The target is a zinc-binding protein, and the binder is a nanobody. The site combines the target's acidic C-terminal helix, its N-terminal strand and a nearby loop.

Target sequence: MDIQVAKVGVVSCSGEEIPEGTLCRLACRRVLDERPGETVTICLPLFIAGGEEERTFASNYPTITVDGCDKLCAAKATEMLSGKPSKSLSIPEILQKHGLTPPVKLRHFGPEEEAAVKAVAAEIARAVDEVLEEE

Starting nanobody: QVQLVESGGGLVQAGGSLRLSCGASGTDGIILAMGWYRQASGKQRELVASIRSYLGIKYADSVKGRFTISRDNAKNTVYLQMNSLKPEDTAVYYCKALIRDYYPAINYWGQGTQVTVSS

The predicted pose of the binder on its target:
């Protein structure tokens, strides 16, 4: 019986100085938690601090990057140090698509921010499914 | 246990037609994608056509306009209508299904069915 387990990389920006960074990390964490065995991540700085095994992450896993701002830290670091992302998601674009404004709280999200976290997590989850369907 | 059952292969003259079927059984999971791949002798397996829940239908360039993929969701069955067949279409055709019964989603492959197109 031929069984191939599909697994997708999900790499978040690490920003703590704008609400969109918090949104990235919380939404990515939700998808990782909800899809055990189907998703995997790597610490963004590990592309620099690690060895060859870590730098093959995007070759081993089709990878989705999620960025909170136009610096594109997750997308750029992944492409420069590992491999081209299969998809690169932008928090501002997702919020605009869903008619949501950026949260005003910087780091300590509560019930008021749940709609935004849910919308971003749903877009990441859809991207995971799309990547799986490409394979 | 999940099973993919293929049918419809065979020998046909160039210009002819065949219709392949593949039914998925043994699962209550969500079928994210179904499709057909082919492998000619001595070559790598290549995509022919797929139906994907989010990304829609995709065809290989070599079969566009001649092959049509369709899906009956109620029966978990995918079909490949192959018209205007050419000797170059000779290959083993494999059904593939991406199924999420529980996480993670798993790719399943059929046993393959031979399609031979004679001049």
């Amino acid at each position: 019986m031929d069984i191939q387990v599909a697994k997708v990389g999900v790499v978040s920006c690490s920003g703590e100085e704008i609400p969109e960074g918090t949104l990235c990390r919380l939404a990515c964490r939700r998808v990782l938690d909800e899809r055990p065995g189907e998703t995997v991540t790597i610490c963004l700085p590990l592309f620099i601090a690690g060895g060859e095994e870590e730098r093959t992450f995007a070759s081993n896993y089709p990878t989705i990057t999620v960025d909170g701002c136009d610096k594109l830290c997750a997308a750029k670091a992944t492409e420069m140090l590992s491999g081209k992302p299969s998809k690169s998601l932008s928090i501002p674009e997702i919020l605009q698509k869903h008619g949501l404004t950026p949260p005003v709280k910087l780091r300590h999200f509560g019930p008021e921010e749940e709609a935004a976290v849910k919308a971003v997590a749903a877009e990441i989850a859809r991207a995971v499914d799309e990547v799986l369907e490409e394979e | 246990q999940v099973q993919l059952v293929e049918s419809g292969g065979g020998l046909v003259q160039a210009g002819g037609s065949l219709r392949l079927s593949c039914g998925a059984s043994g699962t209550d999971g969500i079928i994210l994608a179904m499709g057909w791949y082919r492998q000619a002798s001595g070559k790598q397996r290549e995509l022919v056509a797929s139906i994907r829940s989010y990304l829609g239908i995709k065809y290989a360039d070599s079969v566009k306009g001649r092959f049509t993929i369709s899906r009956d969701n109620a029966k978990n069955t995918v079909y490949l209508q192959m018209n205007s067949l050419k000797p170059e279409d000779t290959a083993v055709y494999y059904c593939k299904a991406l199924i999420r019964d529980y996480y993670p989603a798993i790719n399943y492959w059929g046993q393959g069915t031979q399609v031979t197109v004679s001049s």

Numbering runs sequentially along each chain, not by an antibody scheme. Every structure and binding outcome here is computed rather than measured.

Does Y103F, in the binder's CDR3, leave affinity intact?

Result: Predicted affinity actually increases. Phenylalanine keeps tyrosine's contacts with target loop residues R35, P36 and E38 and adds E34, while binder I106 reaches target V5. Losing the hydroxyl may let the ring settle differently. This becomes the current lead.

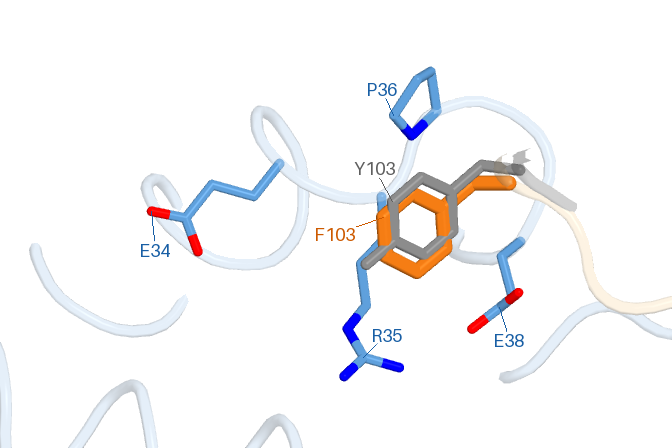
Y103F beside target E34, R35, P36 and E38, with the old side chain gray, the new one orange and target residues blue. Only one of the repeated predictions is pictured each time, with dashes for its possible hydrogen bonds; the text follows the consensus of the predictions, so the two can differ.

Does Y54R, in CDR2, sacrifice binding strength?

Result: Yes, predicted strength falls sharply. Tyrosine lies against target helix residues R126, D129, E130 and E133. Arginine might seem suited to these acids, but the variant cannot be placed reliably, so contacts offer no explanation.

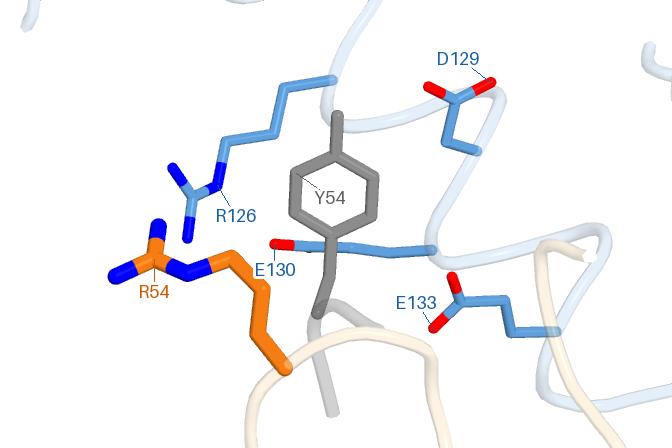
Y54R laid onto the earlier pose, beside target R126, D129, E130 and E133.

Statement: L32M in CDR1 with N107I in CDR3 would impair recognition of the target. True?

Result: Not true; predicted recognition improves. Binder L32 only grazes target E133, whereas methionine rests against target D129. Isoleucine retains the backbone hydrogen bond to target Q4 and adds packing with A6, though binder I106 loses target V5. Either new contact could be responsible, and both substitutions carry forward.

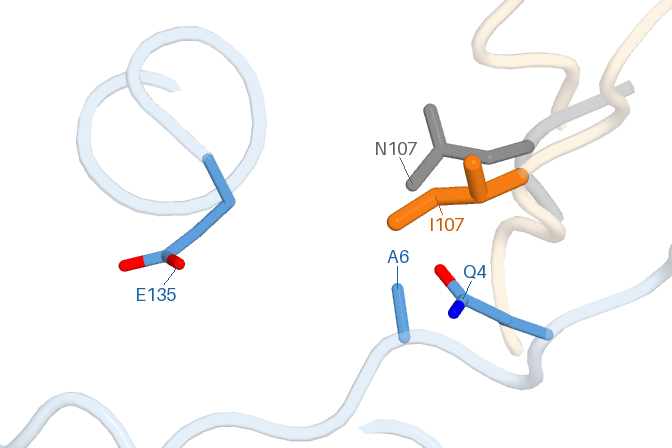
N107I beside target Q4, A6 and E135.

Do Y54K and L55F in CDR2, with P104L and Y108N in CDR3, disrupt association with the target?

Result: Yes, modelled association is severely disrupted. In the current lead, binder Y54 and L55 hold the helix, P104 meets target V5, G37 and E38, and binder Y108 covers target M1 and I3. No dependable complex emerges, and no single substitution can be blamed.

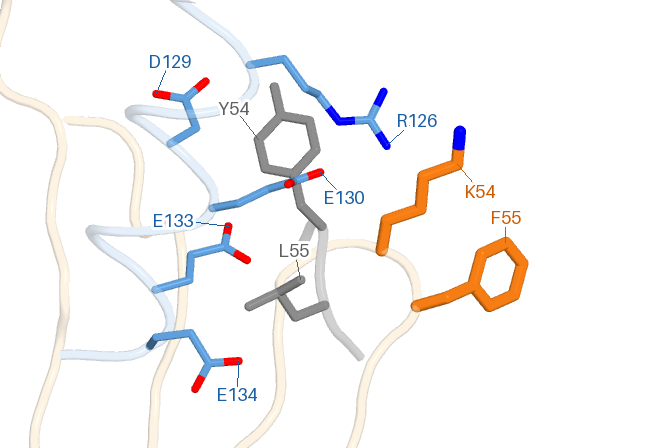
Y54K and L55F laid onto the earlier pose, beside target R126, D129, E130, E133 and E134.

Say we put R100Y into CDR3. Gain, loss, or no real change in binding?

Result: A large predicted loss. Arginine forms salt bridges with target E38 and D129, linking loop and helix despite the nearby positive charge of target R35. The variant's position is uncertain, plausibly because neutral tyrosine can supply neither bridge.

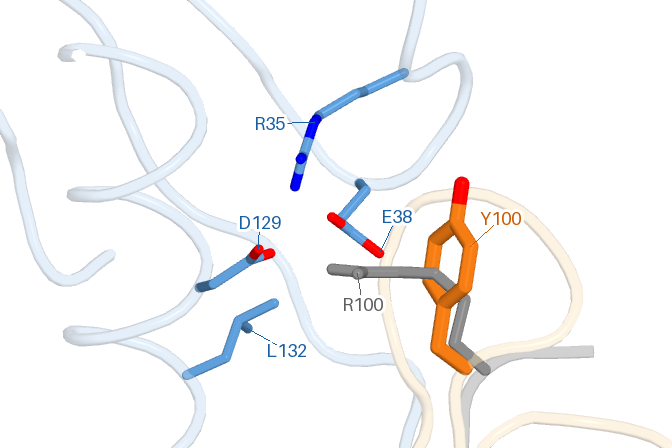
R100Y laid onto the earlier pose, beside target R35, E38, D129 and L132.

Would you estimate that Y54R, made on the current lead, improves, impairs or maintains binding?

Result: It improves predicted binding and is kept. Arginine replaces tyrosine's hydrogen bond to target D129 with a salt bridge, touches E130 and preserves the backbone hydrogen bond to E133. It also sits near the target's positive R126, and binder S53 loses its bond to target E133. Only L32M and N107I separate this trial from the earlier failure, so arginine's benefit appears to depend on one or both.

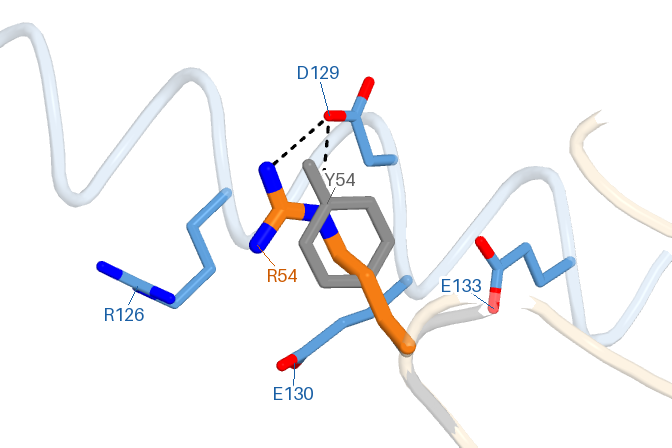
Y54R beside target R126, D129, E130 and E133.

Do R54Y, F103Y, P104V and I107N together leave affinity intact?

Result: No, predicted affinity drops steeply. The salt bridge to target D129 reverts to a hydrogen bond, valine scarcely reaches proline's former partners, and asparagine loses packing against target Q4. Binder Y103 gains backbone bonds to the loop but covers less of it. The losses may add up, though none is isolated.

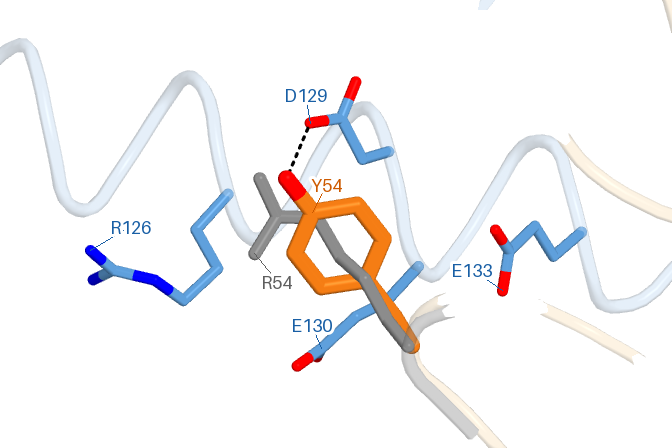
R54Y beside target R126, D129, E130 and E133.

Do S53E in CDR2 and F103G in CDR3 sacrifice binding strength?

Result: Yes, much predicted strength is lost. Glutamate, like serine, only brushes target E133. Glycine removes the ring lying along the target loop, and binder A105 loses its backbone bond to target A6.

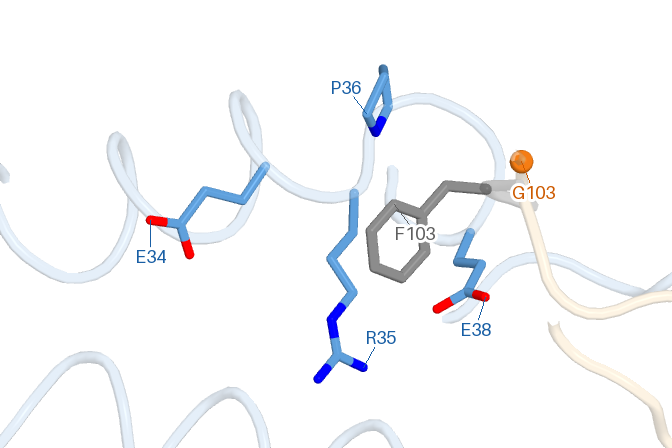
F103G beside target E34, R35, P36 and E38.

Statement: F103G alone would impair recognition. True?

Result: True, predicted recognition is greatly impaired. Packing against target E34, R35, P36 and E38 dwindles to a faint touch on E38. In this lead, glycine alone suffices to do harm, probably through lost packing or added flexibility.

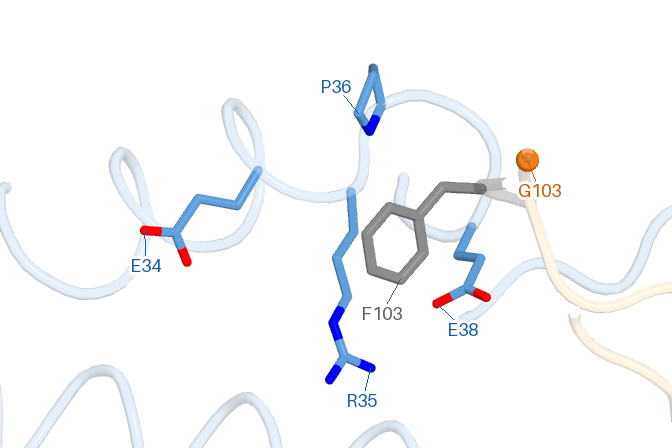
F103G alone, beside target E34, R35, P36 and E38.

Do R54Q, L55V, F103L and Y108W disrupt association?

Result: Yes, modelled association suffers badly. Glutamine cannot form arginine's salt bridge to target D129, while the other substitutions reshape side chains facing the helix, loop and N-terminus. Without a trustworthy structure, the cause remains open.

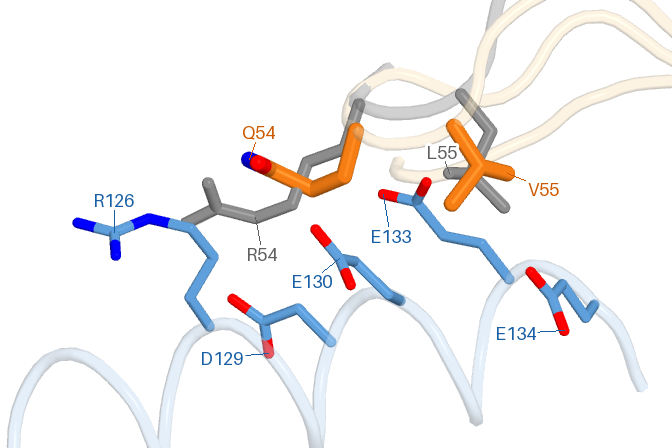
R54Q and L55V laid onto the earlier pose, beside target R126, D129, E130, E133 and E134.

Say we introduce F103Y by itself. Gain, loss, or no real change?

Result: No real change is predicted. Both rings contact target E34, R35, P36 and E38, so phenylalanine's earlier advantage seems to depend on the surrounding sequence. The current lead keeps F103.

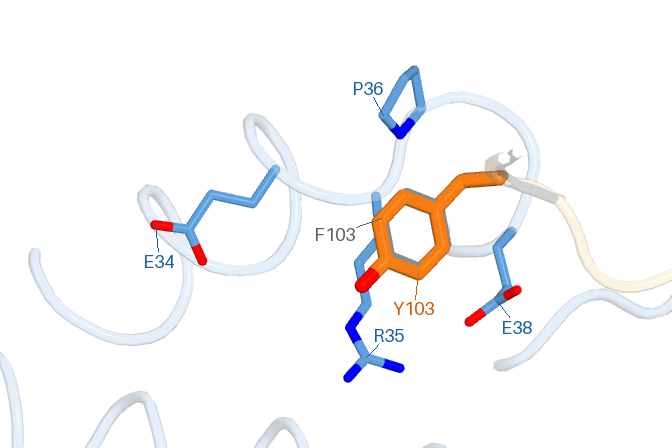
F103Y beside target E34, R35, P36 and E38.

Would you expect L55Y, in CDR2, to improve, impair or maintain binding?

Result: It strongly impairs predicted binding. Tyrosine gains a hydrogen bond to target E130 but gives up leucine's packing and backbone bond with E133. Binder S53 now bonds to target E133, while binder R54 loses target E130. The larger ring may unsettle CDR2's fit on the helix.

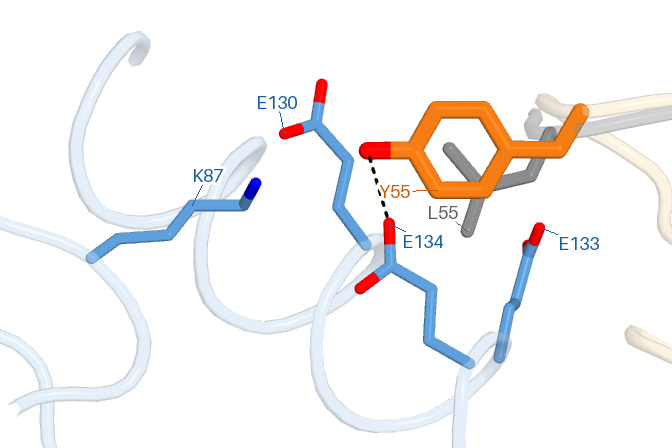
L55Y beside target K87, E130, E133 and E134.

Does S53E, combined with Y102E, F103G and P104L in CDR3, leave affinity intact?

Result: Predicted affinity actually rises, and all four carry forward. Binder E53 gains a backbone hydrogen bond to target E133, while position 102 makes no lasting contact before or after. Glycine again gives up the ring's packing, and leucine retains only target G37 among proline's partners. Binder A105 trades its hydrogen bond to target E38 for packing against E38 and L132. CDR3 may be resettling in a way that tolerates glycine, but the contacts do not fully explain the gain.

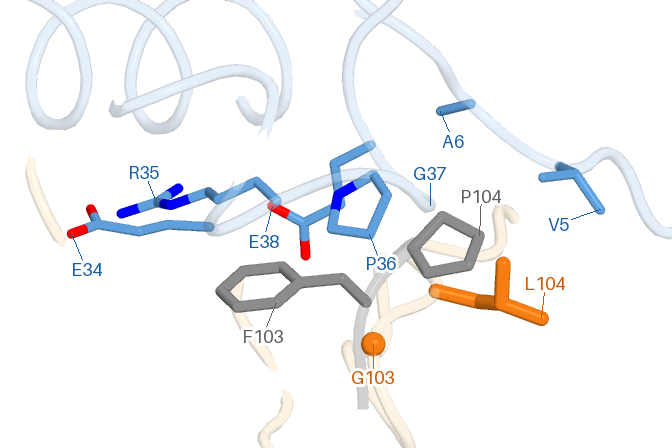
P104L and F103G beside target V5, A6 and the E34 to E38 loop.

Do R52Q and L55V in CDR2, with L98I and I106Y in CDR3, sacrifice binding strength?

Result: Yes, predicted strength falls heavily. Glutamine loses arginine's salt bridge to target E134, valine no longer reaches that residue, and isoleucine exchanges target L132 for E135. Tyrosine packs more fully against target I3 and V5, but binder W109 lets go of target D2. A looser hold on both helix and strand may be the cause.

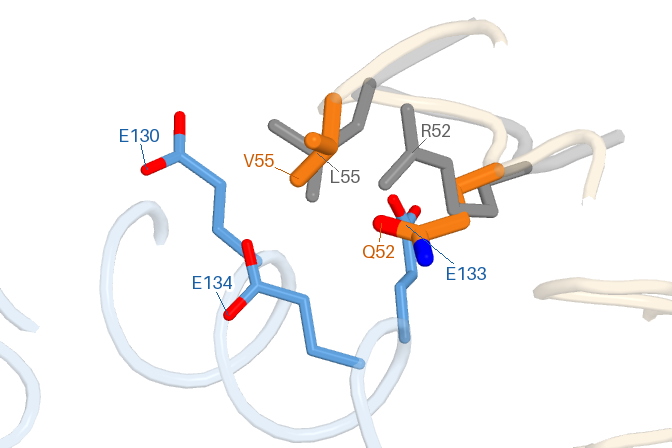
L55V and R52Q beside target E130, E133 and E134.

Statement: K58Y, in CDR2, would impair recognition. True?

Result: Not true; predicted recognition stays steady. Lysine only skims target E134 and tyrosine finds no stable partner, suggesting a peripheral position. The current lead keeps K58.

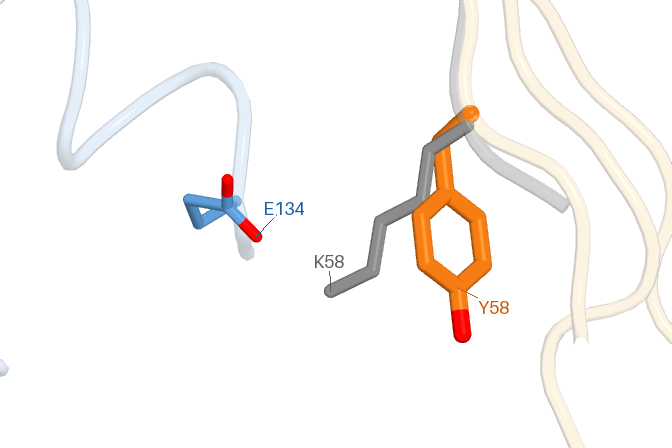
K58Y beside target E134.

Do E53M, L55V, R100T and Y108F disrupt association?

Result: Yes, modelled association is far weaker, with no reliable placement. Threonine cannot reproduce arginine's salt bridges to target E38 and D129, echoing R100Y. The other substitutions, facing the helix and N-terminus, may also contribute.

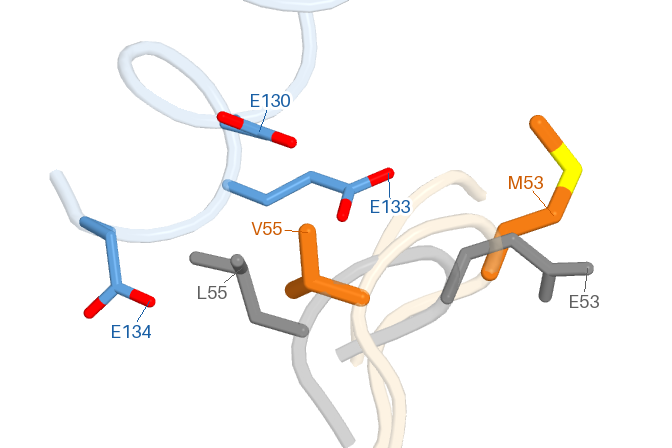
L55V and E53M laid onto the earlier pose, beside target E130, E133 and E134.

The best design overall carries L32M, S53E, Y54R, Y102E, Y103G, P104L and N107I. It is predicted to bind far better than the start, with a confidently modelled interface.

Final sequence: QVQLVESGGGLVQAGGSLRLSCGASGTDGIIMAMGWYRQASGKQRELVASIRERLGIKYADSVKGRFTISRDNAKNTVYLQMNSLKPEDTAVYYCKALIRDEGLAIIYWGQGTQVTVSS

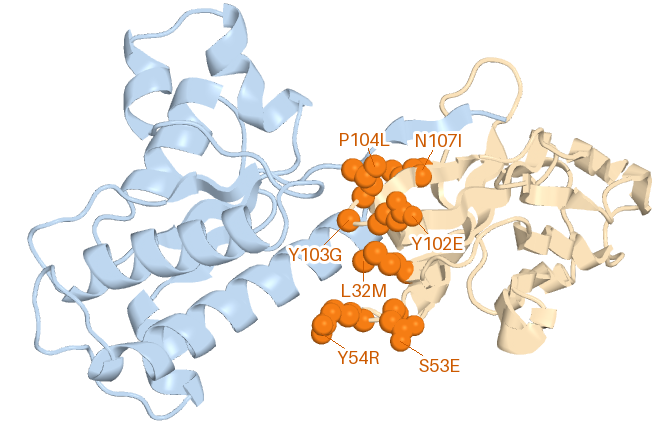
The final complex, with the target pale blue, the binder pale orange and side chains that differ from the start as orange spheres.

Against this target, the predictions favor arginines facing the acids: binder R52 with target E134, binder R100 with target E38 and D129, and, once M32 and I107 are present, binder R54 with target D129. Nonpolar M32, L55 and L98 of the binder pack along the helix, while the CDR2 backbone holds target E133. Binder A105, I107 and W109 pair backbone to backbone with target A6, Q4 and D2, and the binder's aromatic Y108 covers the N-terminus.

The predictions disfavor replacing R100, putting tyrosine at binder position 55, or swapping the ring at 103 for glycine on its own. That glycine is favored only as part of the set with E53, E102 and L104, so keep those residues together.